# Redesigning a helical minibinder against a bacterial phosphatase/arsenate reductase

## The starting design and how it sits

The target is a protein-tyrosine phosphatase/arsenate reductase from Syntrophomonas, possibly one domain of the full protein. Every structure, contact and verdict on binding below comes from computation, not from a laboratory measurement.

Target sequence: MKHILFVCSGNTCRSPMAESLFLQQLKKAGDADIVCEVQSAGVFAGAGLPASSEAIQVTRELGLNLSTHRSQVLRQDHLDWADLVLTMTDSHRQYILSRFEVPVRKVYTLTEFAGVGRADVLDPYGAGIDMYRQCLDQLQTLIELIIKQIL

Starting binder sequence: NRRLERAFDRRADELPPRIRREAREIFREALREFEEQLGDFELDEQEMEDIYHDLRREFQEGLEENGGDRRDLRFRVLRRLGHDLFRFLMGQ

This is the structural model for those sequences.
Amino acid sequence: MKHILFVCSGNTCRSPMAESLFLQQLKKAGDADIVCEVQSAGVFAGAGLPASSEAIQVTRELGLNLSTHRSQVLRQDHLDWADLVLTMTDSHRQYILSRFEVPVRKVYTLTEFAGVGRADVLDPYGAGIDMYRQCLDQLQTLIELIIKQIL
Amino acid sequence: NRRLERAFDRRADELPPRIRREAREIFREALREFEEQLGDFELDEQEMEDIYHDLRREFQEGLEENGGDRRDLRFRVLRRLGHDLFRFLMGQ
Repeated sequence: MKHILFVCSGNTCRSPMAESLFLQQLKKAGDADIVCEVQSAGVFAGAGLPASSEAIQVTRELGLNLSTHRSQVLRQDHLDWADLVLTMTDSHRQYILSRFEVPVRKVYTLTEFAGVGRADVLDPYGAGIDMYRQCLDQLQTLIELIIKQIL
Repeated sequence: NRRLERAFDRRADELPPRIRREAREIFREALREFEEQLGDFELDEQEMEDIYHDLRREFQEGLEENGGDRRDLRFRVLRRLGHDLFRFLMGQ
């Protein structure tokens, strides 16, 4: 059993989309020997907020359902639970490493863990539905690569 | 953060009259949530101005899109304030 934690700022856009994509793609990979549990959280989040309507809309186009997502504030026990922490940006990673007790070897940006550079995941908040689609496309590619690394 | 609270209070009369009191309450509640998460933080005058303008837009959109429903306004404020605070505090 491997515990994966996705982190962004508010836990209403990027990290819930990443969480749902990861579960979908893991199921499609069909590897019965690998079992993962996934959570997402935000470093500057309100508690209990739904995913943004844009995030719900664009993930629904892929057959995913984010309508029941509720945001959570990142806590130390999330980091203790996680085997791997995947952040949307380097700023999120640096914040976690500076404010919490967590081994450096647990915390990566998505792009660094996927082996494709150090760029941040596009922030779609407030930028309209097309930006959410672009963000979702980026996440799909990154998560596909990440699953190959875990499996 | 008393400076940000006072800055918002000074400008709240620029909001539509029917939501002014509720906007102040929602903002104070949201600010308290982030102070519990972050502890003390400091913003400059431009950052506080930017937050006010972003929140004014969120309140106007919430009135237009959802009739000023308090739960919706609260969600908009928490998301926007968190987003702005992260940008300002981690971008400096």

The binder is a 92-residue helical minibinder that docks mainly through helices 2 and 4. Target Phe44, on a loop, is the hub: binder Phe34, Leu38, Leu85, Phe86 and Leu89 all pack on it. Phe86 also reaches target Ser9, Val43, Ser91 and His92, while Met90 covers Ser91 and Tyr95. Along helix 4, Phe75 and Leu78 sit against the target loop around Leu49, and Arg79 packs on Thr12, Leu49 and Tyr125. The rim is more polar. Binder Gln37 hydrogen-bonds to the backbone of Ala45 and packs on Val73, His83 hydrogen-bonds to Asp123 and packs on Tyr125, and Arg80 meets Tyr125 partly through its own backbone.

Each variant below is built on the working design, which at first is this one.

## L78W + F86L

This variant puts Trp at 78 and Leu at 86, both on helix 4, and its predicted binding is far weaker. The working design stays as it is. Leu78 packs on target Gly46 and Leu49, and Phe86 on Ser9, Val43, Phe44, Ser91 and His92; with both changed, the model finds no trustworthy placement. Leu86 probably fills less of the space that the Phe ring occupied, but Trp78 could be equally to blame.

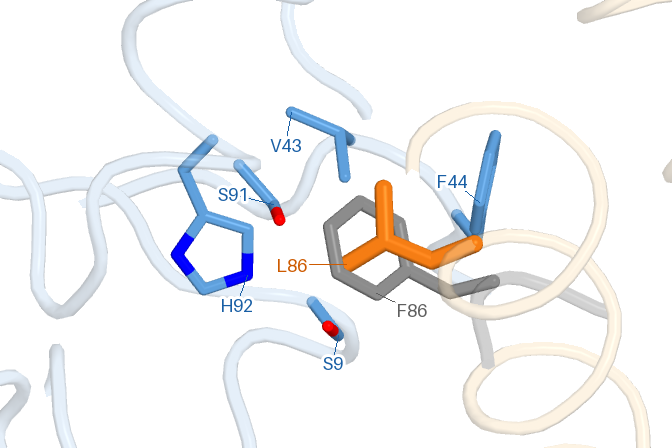
Close-up of F86L, with the old side chain in gray, the new one in orange and target residues Ser9, Val43, Phe44, Ser91 and His92 in blue. The close-ups each come from a single predicted structure, whose polar contacts are dashed; the text follows the consensus of the predictions, so the two can differ.

## Q37Y + F75I + H83F

Here Tyr replaces Gln37 on helix 2, while Ile and Phe replace Phe75 and His83 on helix 4. The calculation strongly disfavors the trio, and the working design is unchanged. Gln37 holds the backbone of target Ala45, Phe75 packs on Leu49 and Pro50, and His83 bonds to Asp123. None of these contacts can be traced in the variant, whose docking is unresolved. One likely cost is at 83, where Phe cannot hydrogen-bond to Asp123 through its side chain.

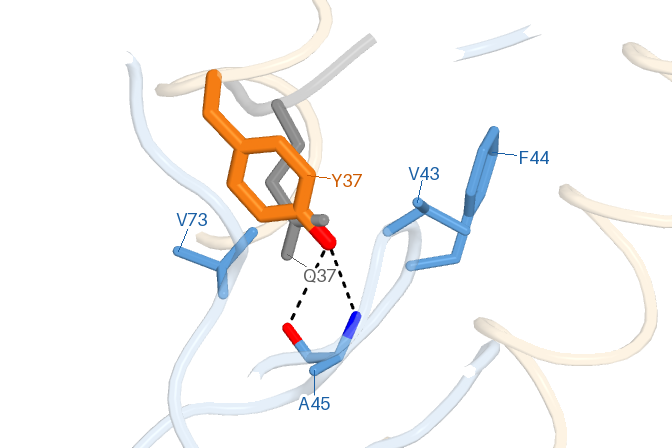
Close-up of Q37Y, with target residues Val43, Phe44, Ala45 and Val73.

## E22I + Q37R + L38F

All three substitutions lie on helix 2, and together they leave predicted binding about level, so the working design is kept. Residue 22 has no steady target contact before or after. Arg37 still packs on target Val73 but loses the hydrogen bond to Ala45's backbone, and Phe38 stays on Phe44. Elsewhere, binder Phe41 joins the packing on Phe44 and Glu58 bonds to Tyr125, while Leu78 leaves Gly46 and Phe86 trades Ser9 for Tyr95. These gains and losses may roughly cancel.

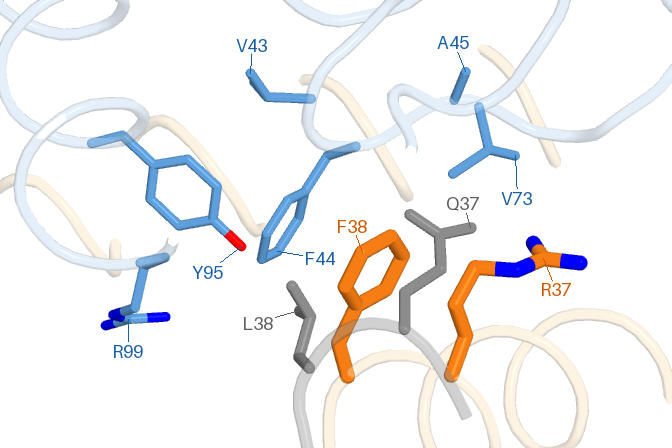
Close-up of Q37R and L38F, with target residues Val43, Phe44, Ala45, Val73, Tyr95 and Arg99.

## F34V + H83N

Val replaces Phe34 on helix 2 and Asn replaces His83 on helix 4. The predicted effect is strongly negative, and the working design stands. Phe34 packs on target Phe44 and Ala45; His83 pairs a hydrogen bond to Asp123 with packing on Tyr125. The variant yields no dependable pose. Both new side chains are smaller and lack a ring, so they probably cover less of the target, though the two effects cannot be separated.

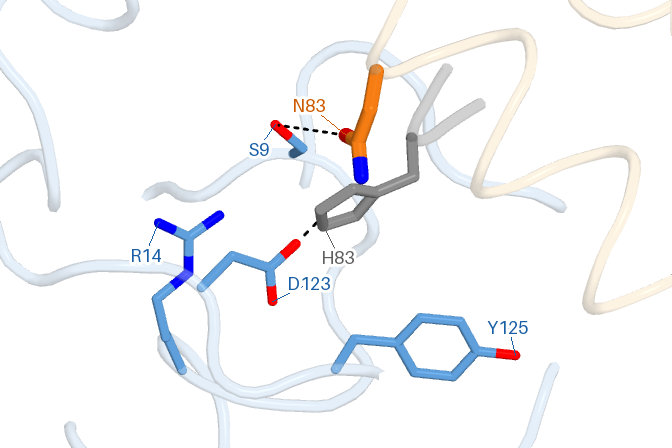
Close-up of H83N, with target residues Ser9, Arg14, Asp123 and Tyr125.

## F34R + R80M + H83Y

This variant places Arg at 34, Met at 80 and Tyr at 83. A large predicted loss follows, and the working design is not replaced. Position 34 faces target Phe44 and Ala45, while 80 and 83 both pack on Tyr125, with His83 also bonded to Asp123. The model cannot place the altered binder reliably. A charged Arg is probably a poor substitute for Phe34 against the Phe44 ring, although the other two changes may contribute.

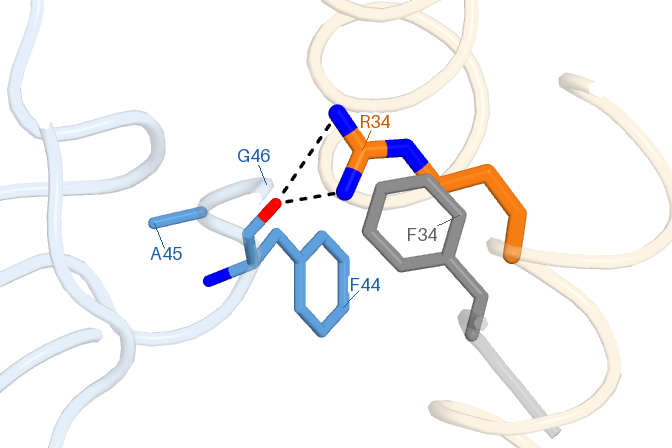
Close-up of F34R, with target residues Phe44, Ala45 and Gly46.

## Q37R + E61R + F75H

Arg enters at 37 on helix 2 and at 61 on helix 3, and His replaces Phe75 on helix 4. Predicted binding is stronger, and this variant becomes the working design. Arg37 keeps both of Gln37's contacts, the hydrogen bond to the backbone of target Ala45 and the packing on Val73. His75 still packs on Leu49 and Pro50, perhaps because it too is aromatic. Residue 61 has no steady target contact in either form. Phe86 also gains Tyr95. The gain belongs to the set, since no variant separates the three.

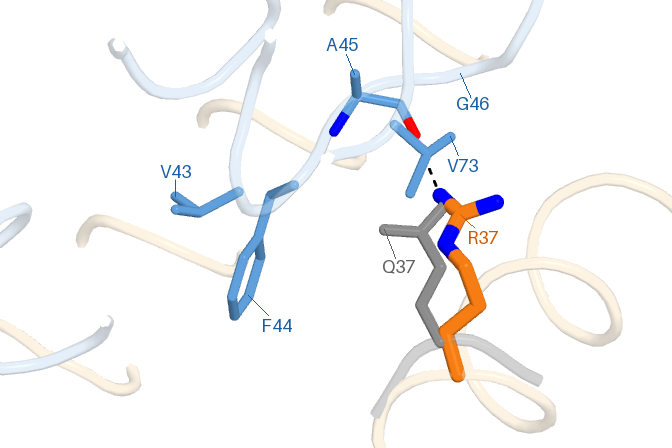
Close-up of Q37R, with target residues Val43, Phe44, Ala45, Gly46 and Val73.

## G62A + F88L

Ala replaces Gly62 on helix 3 and Leu replaces Phe88 on helix 4. Predicted binding is weaker, though not drastically, and the working design is retained. Neither position has a steady target contact before or after, so the interface does not explain the loss. An effect on the binder's own packing is possible but not shown.

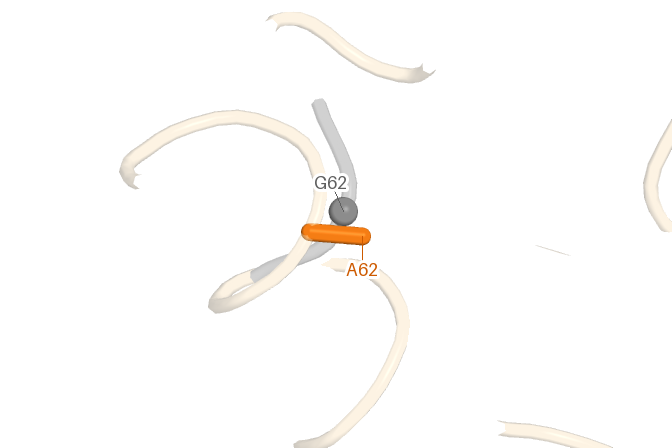
Close-up of G62A, where no target residue is close enough to be drawn.

## E33K + L38F + F86I

Two helix 2 residues change, Glu33 to Lys and Leu38 to Phe, along with Phe86 to Ile on helix 4. The calculation heavily disfavors the combination, and the working design carries on. Glu33 only grazes target Gly46 and Ala47, and Leu38 packs on Phe44. Phe86 is the most connected of the three, touching Ser9, Val43, Phe44, Ser91, His92 and Tyr95. No reliable docked arrangement emerges. Losing the ring at 86 is a plausible cause, as Ile offers no aromatic surface.

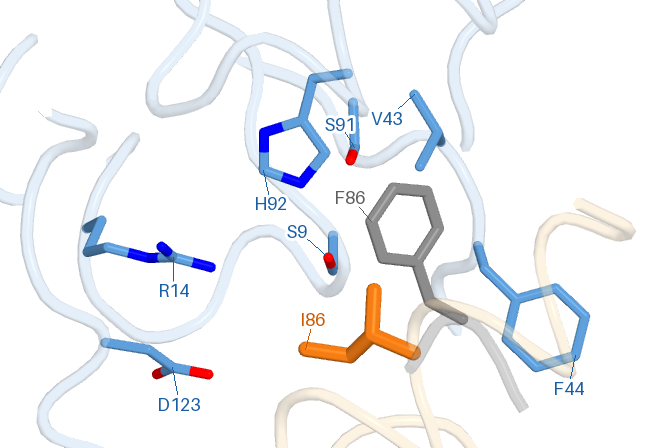
Close-up of F86I, with target residues Ser9, Arg14, Val43, Phe44, Ser91, His92 and Asp123.

## R37E + L38Q + M90E

Glu replaces Arg37, Gln replaces Leu38, and Glu replaces Met90 near the end of helix 4. There is essentially no predicted change, so the working design remains. Glu37 keeps its packing on target Val73 but gives up the bond to Ala45's backbone. Gln38 stays on Phe44 and adds hydrogen bonds to Val43's backbone and to Tyr95. Glu90 bonds to Ser91 but no longer packs on Tyr95. The new polar contacts may offset what is lost.

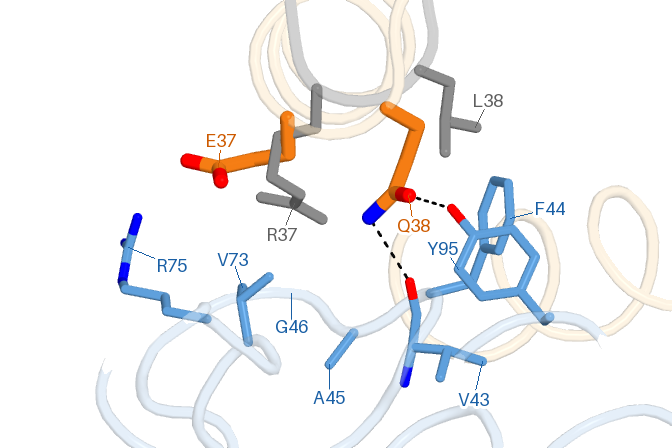
Close-up of L38Q and R37E, with target residues Val43, Phe44, Ala45, Gly46, Val73, Arg75 and Tyr95.

## H75M + G82L + H83I

Three helix 4 positions change: His75 to Met, Gly82 to Leu and His83 to Ile. Predicted binding drops sharply, and the working design is kept. His75 packs on target Leu49 and Pro50, Gly82 lies at the edge of Phe44, and His83 bonds to Asp123 and packs on Tyr125. The variant's pose is too uncertain to read. Ile83 cannot make a side-chain hydrogen bond to Asp123, which probably hurts; the added bulk at 82 may matter too.

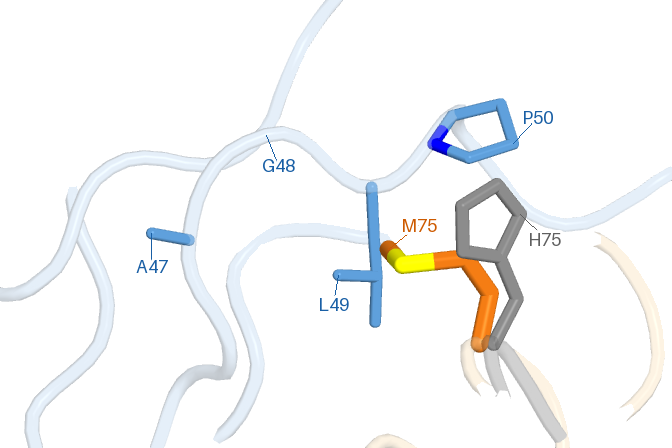
Close-up of H75M, with the variant laid onto the earlier design's pose and target residues Ala47, Gly48, Leu49 and Pro50.

## R37G + E58K + R79S

Gly replaces Arg37, Lys replaces Glu58 on helix 3, and Ser replaces Arg79 on helix 4. The predicted effect is severely negative, leaving the working design in place. Arg37 holds Ala45's backbone and packs on target Val73, Glu58 lies close to Tyr125, and Arg79 packs on Thr12 and Tyr125 while bonding to Pro50's backbone. The model offers no convincing pose for the variant. Two long side chains are cut short, which probably strips away contact on both helices.

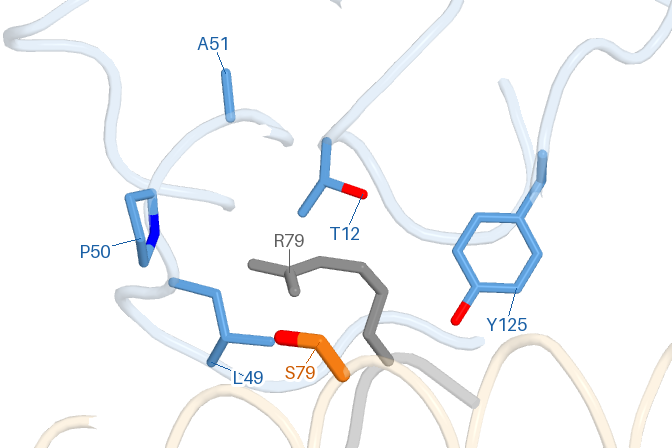
Close-up of R79S, with the variant laid onto the earlier design's pose and target residues Thr12, Leu49, Pro50, Ala51 and Tyr125.

## F34L + L38N + G82A

Leu replaces Phe34, Asn replaces Leu38, and Ala replaces Gly82. A large predicted loss results, and the working design is untouched. This time the contacts can be read. Leu34 no longer packs on target Phe44 and only skims Ala45 and Gly46, while Arg37 loses its bond to Ala45's backbone. Asn38 and Ala82 do pack on Phe44, as does binder Phe41, and Leu89 reaches Tyr95. Leu34, without a ring, is probably a weaker partner for this surface.

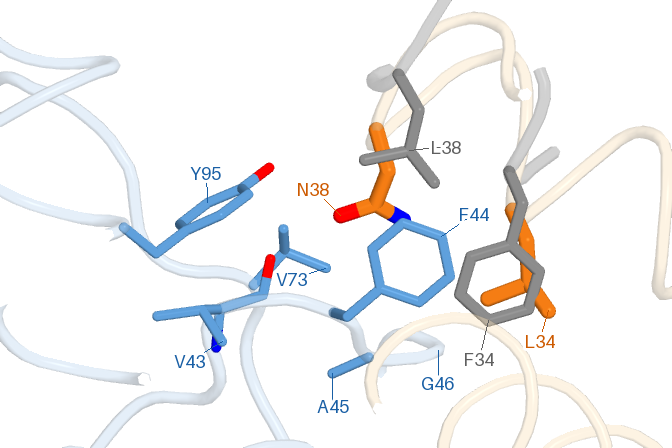
Close-up of L38N and F34L, with target residues Val43, Phe44, Ala45, Gly46, Val73 and Tyr95.

## E5R + I26V

Arg replaces Glu5 on helix 1 and Val replaces Ile26 on helix 2. The calculation favors the pair, which becomes the new working design. Neither residue has a steady target contact before or after. The visible differences lie elsewhere: Arg37 now also packs on target Phe44 and hydrogen-bonds to Arg99 through its own backbone, and Leu89 adds Tyr95. How the two distant substitutions lead to this is not evident from the contacts.

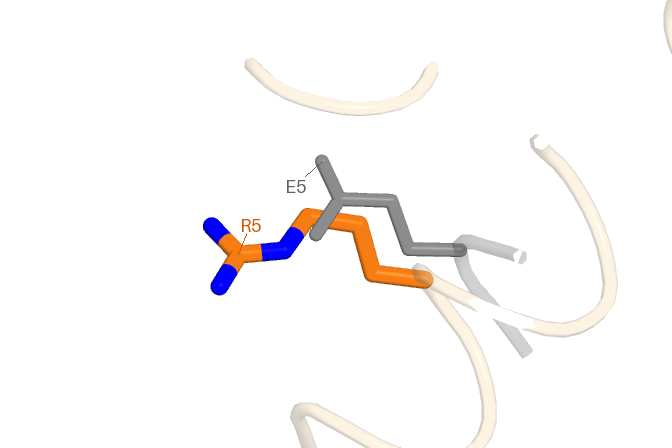
Close-up of E5R, where no target residue is close enough to be drawn.

## E33K + R37Y + H75F

Lys replaces Glu33, Tyr replaces Arg37, and Phe returns at 75, where the starting design had it. Predicted binding is much weaker, and the working design holds. Arg37 contacts target Phe44, Val73, Ala45 and Arg99, and His75 packs on Leu49 and Pro50; the variant has no pose solid enough to compare. Phe75 is an unlikely sole cause, since the starting design docks with it. Suspicion therefore falls on Lys33 and Tyr37, without separating them.

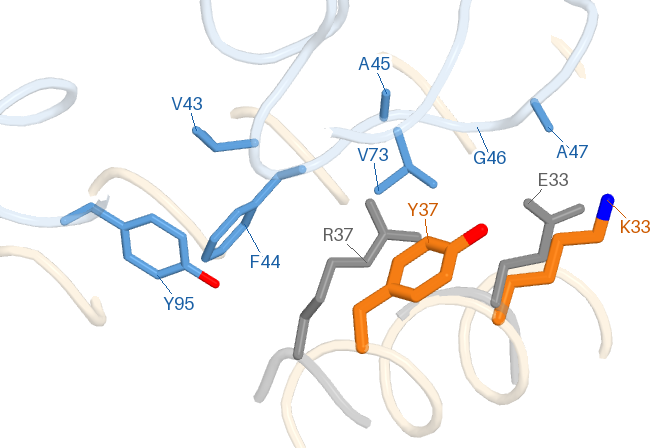
Close-up of R37Y and E33K, with target residues Val43, Phe44, Ala45, Gly46, Ala47, Val73 and Tyr95.

## R37Y + L89Q

Tyr replaces Arg37 on helix 2 and Gln replaces Leu89 on helix 4. The pair is strongly disfavored by the calculation, and the working design is again unchanged. Arg37 makes the contacts just described, and Leu89 packs on target Phe44 and Tyr95. No credible docking survives. Polar Gln is probably less at home than Leu between two aromatic residues, but Tyr37 may share the blame.

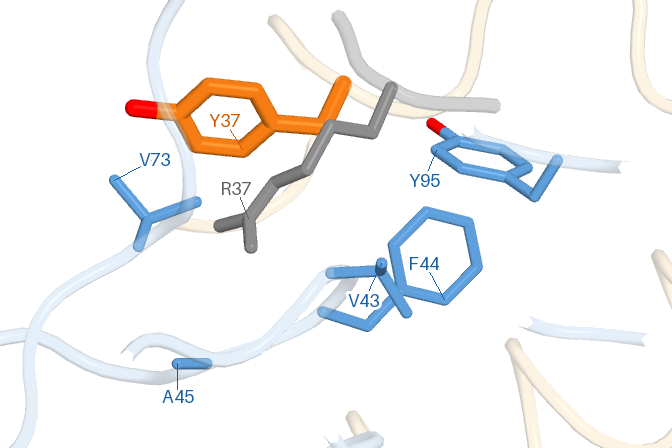
Close-up of R37Y, with target residues Val43, Phe44, Ala45, Val73 and Tyr95.

## The final design

The best design overall is the E5R + I26V variant, which also carries Q37R, E61R and F75H. Its predicted binding is far stronger than the starting design's, and its modelled interface is confident.

Final binder sequence: NRRLRRAFDRRADELPPRIRREAREVFREALREFEERLGDFELDEQEMEDIYHDLRREFQRGLEENGGDRRDLRHRVLRRLGHDLFRFLMGQ

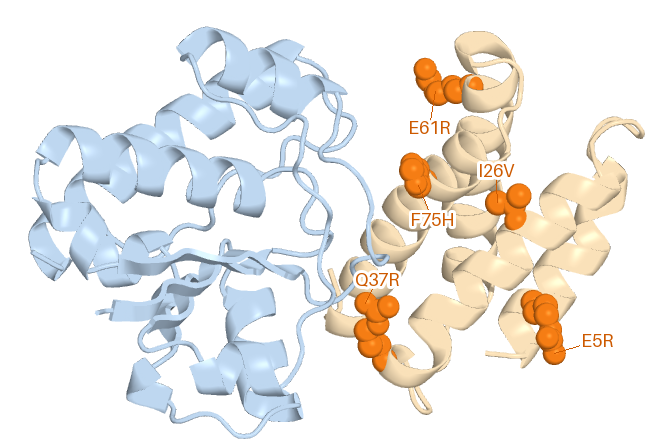
The whole final complex, with the target in pale blue, the binder in pale orange and the side chains that differ from the start as orange spheres.

## What this target wants from a binder

The predictions favor a greasy, largely aromatic core around target Phe44. Phe34 and Phe86 look hardest to replace: every variant that changes either one fares far worse, though always alongside other substitutions. Leu38 is more forgiving, since Phe and Gln each appear in a variant that holds level, although Phe also appears in one that fails. Leu85 and Leu89 complete the core; Leu85 is never tested, and Gln89 appears only in a failure.

At the rim, position 37 suits a long polar side chain that can reach Ala45's backbone and pack on Val73. Arg appears in the improved designs, Glu in a neutral combination, and Tyr and Gly only in failures. His83, facing Asp123 and Tyr125, is best kept: Phe, Asn, Tyr and Ile all occur in variants that do far worse. Against Leu49 and Pro50, an aromatic residue at 75 works, either Phe or His, while Ile and Met appear only in losing sets. Arg79 and Arg80 are also worth keeping, on thinner evidence.

The predictions advise against trimming or charging the Phe44 contacts, and against Lys at 33, which occurs only in failures. They also suggest looking beyond the interface, because substitutions with no steady target contact accompany both gains and losses that the contacts alone cannot explain.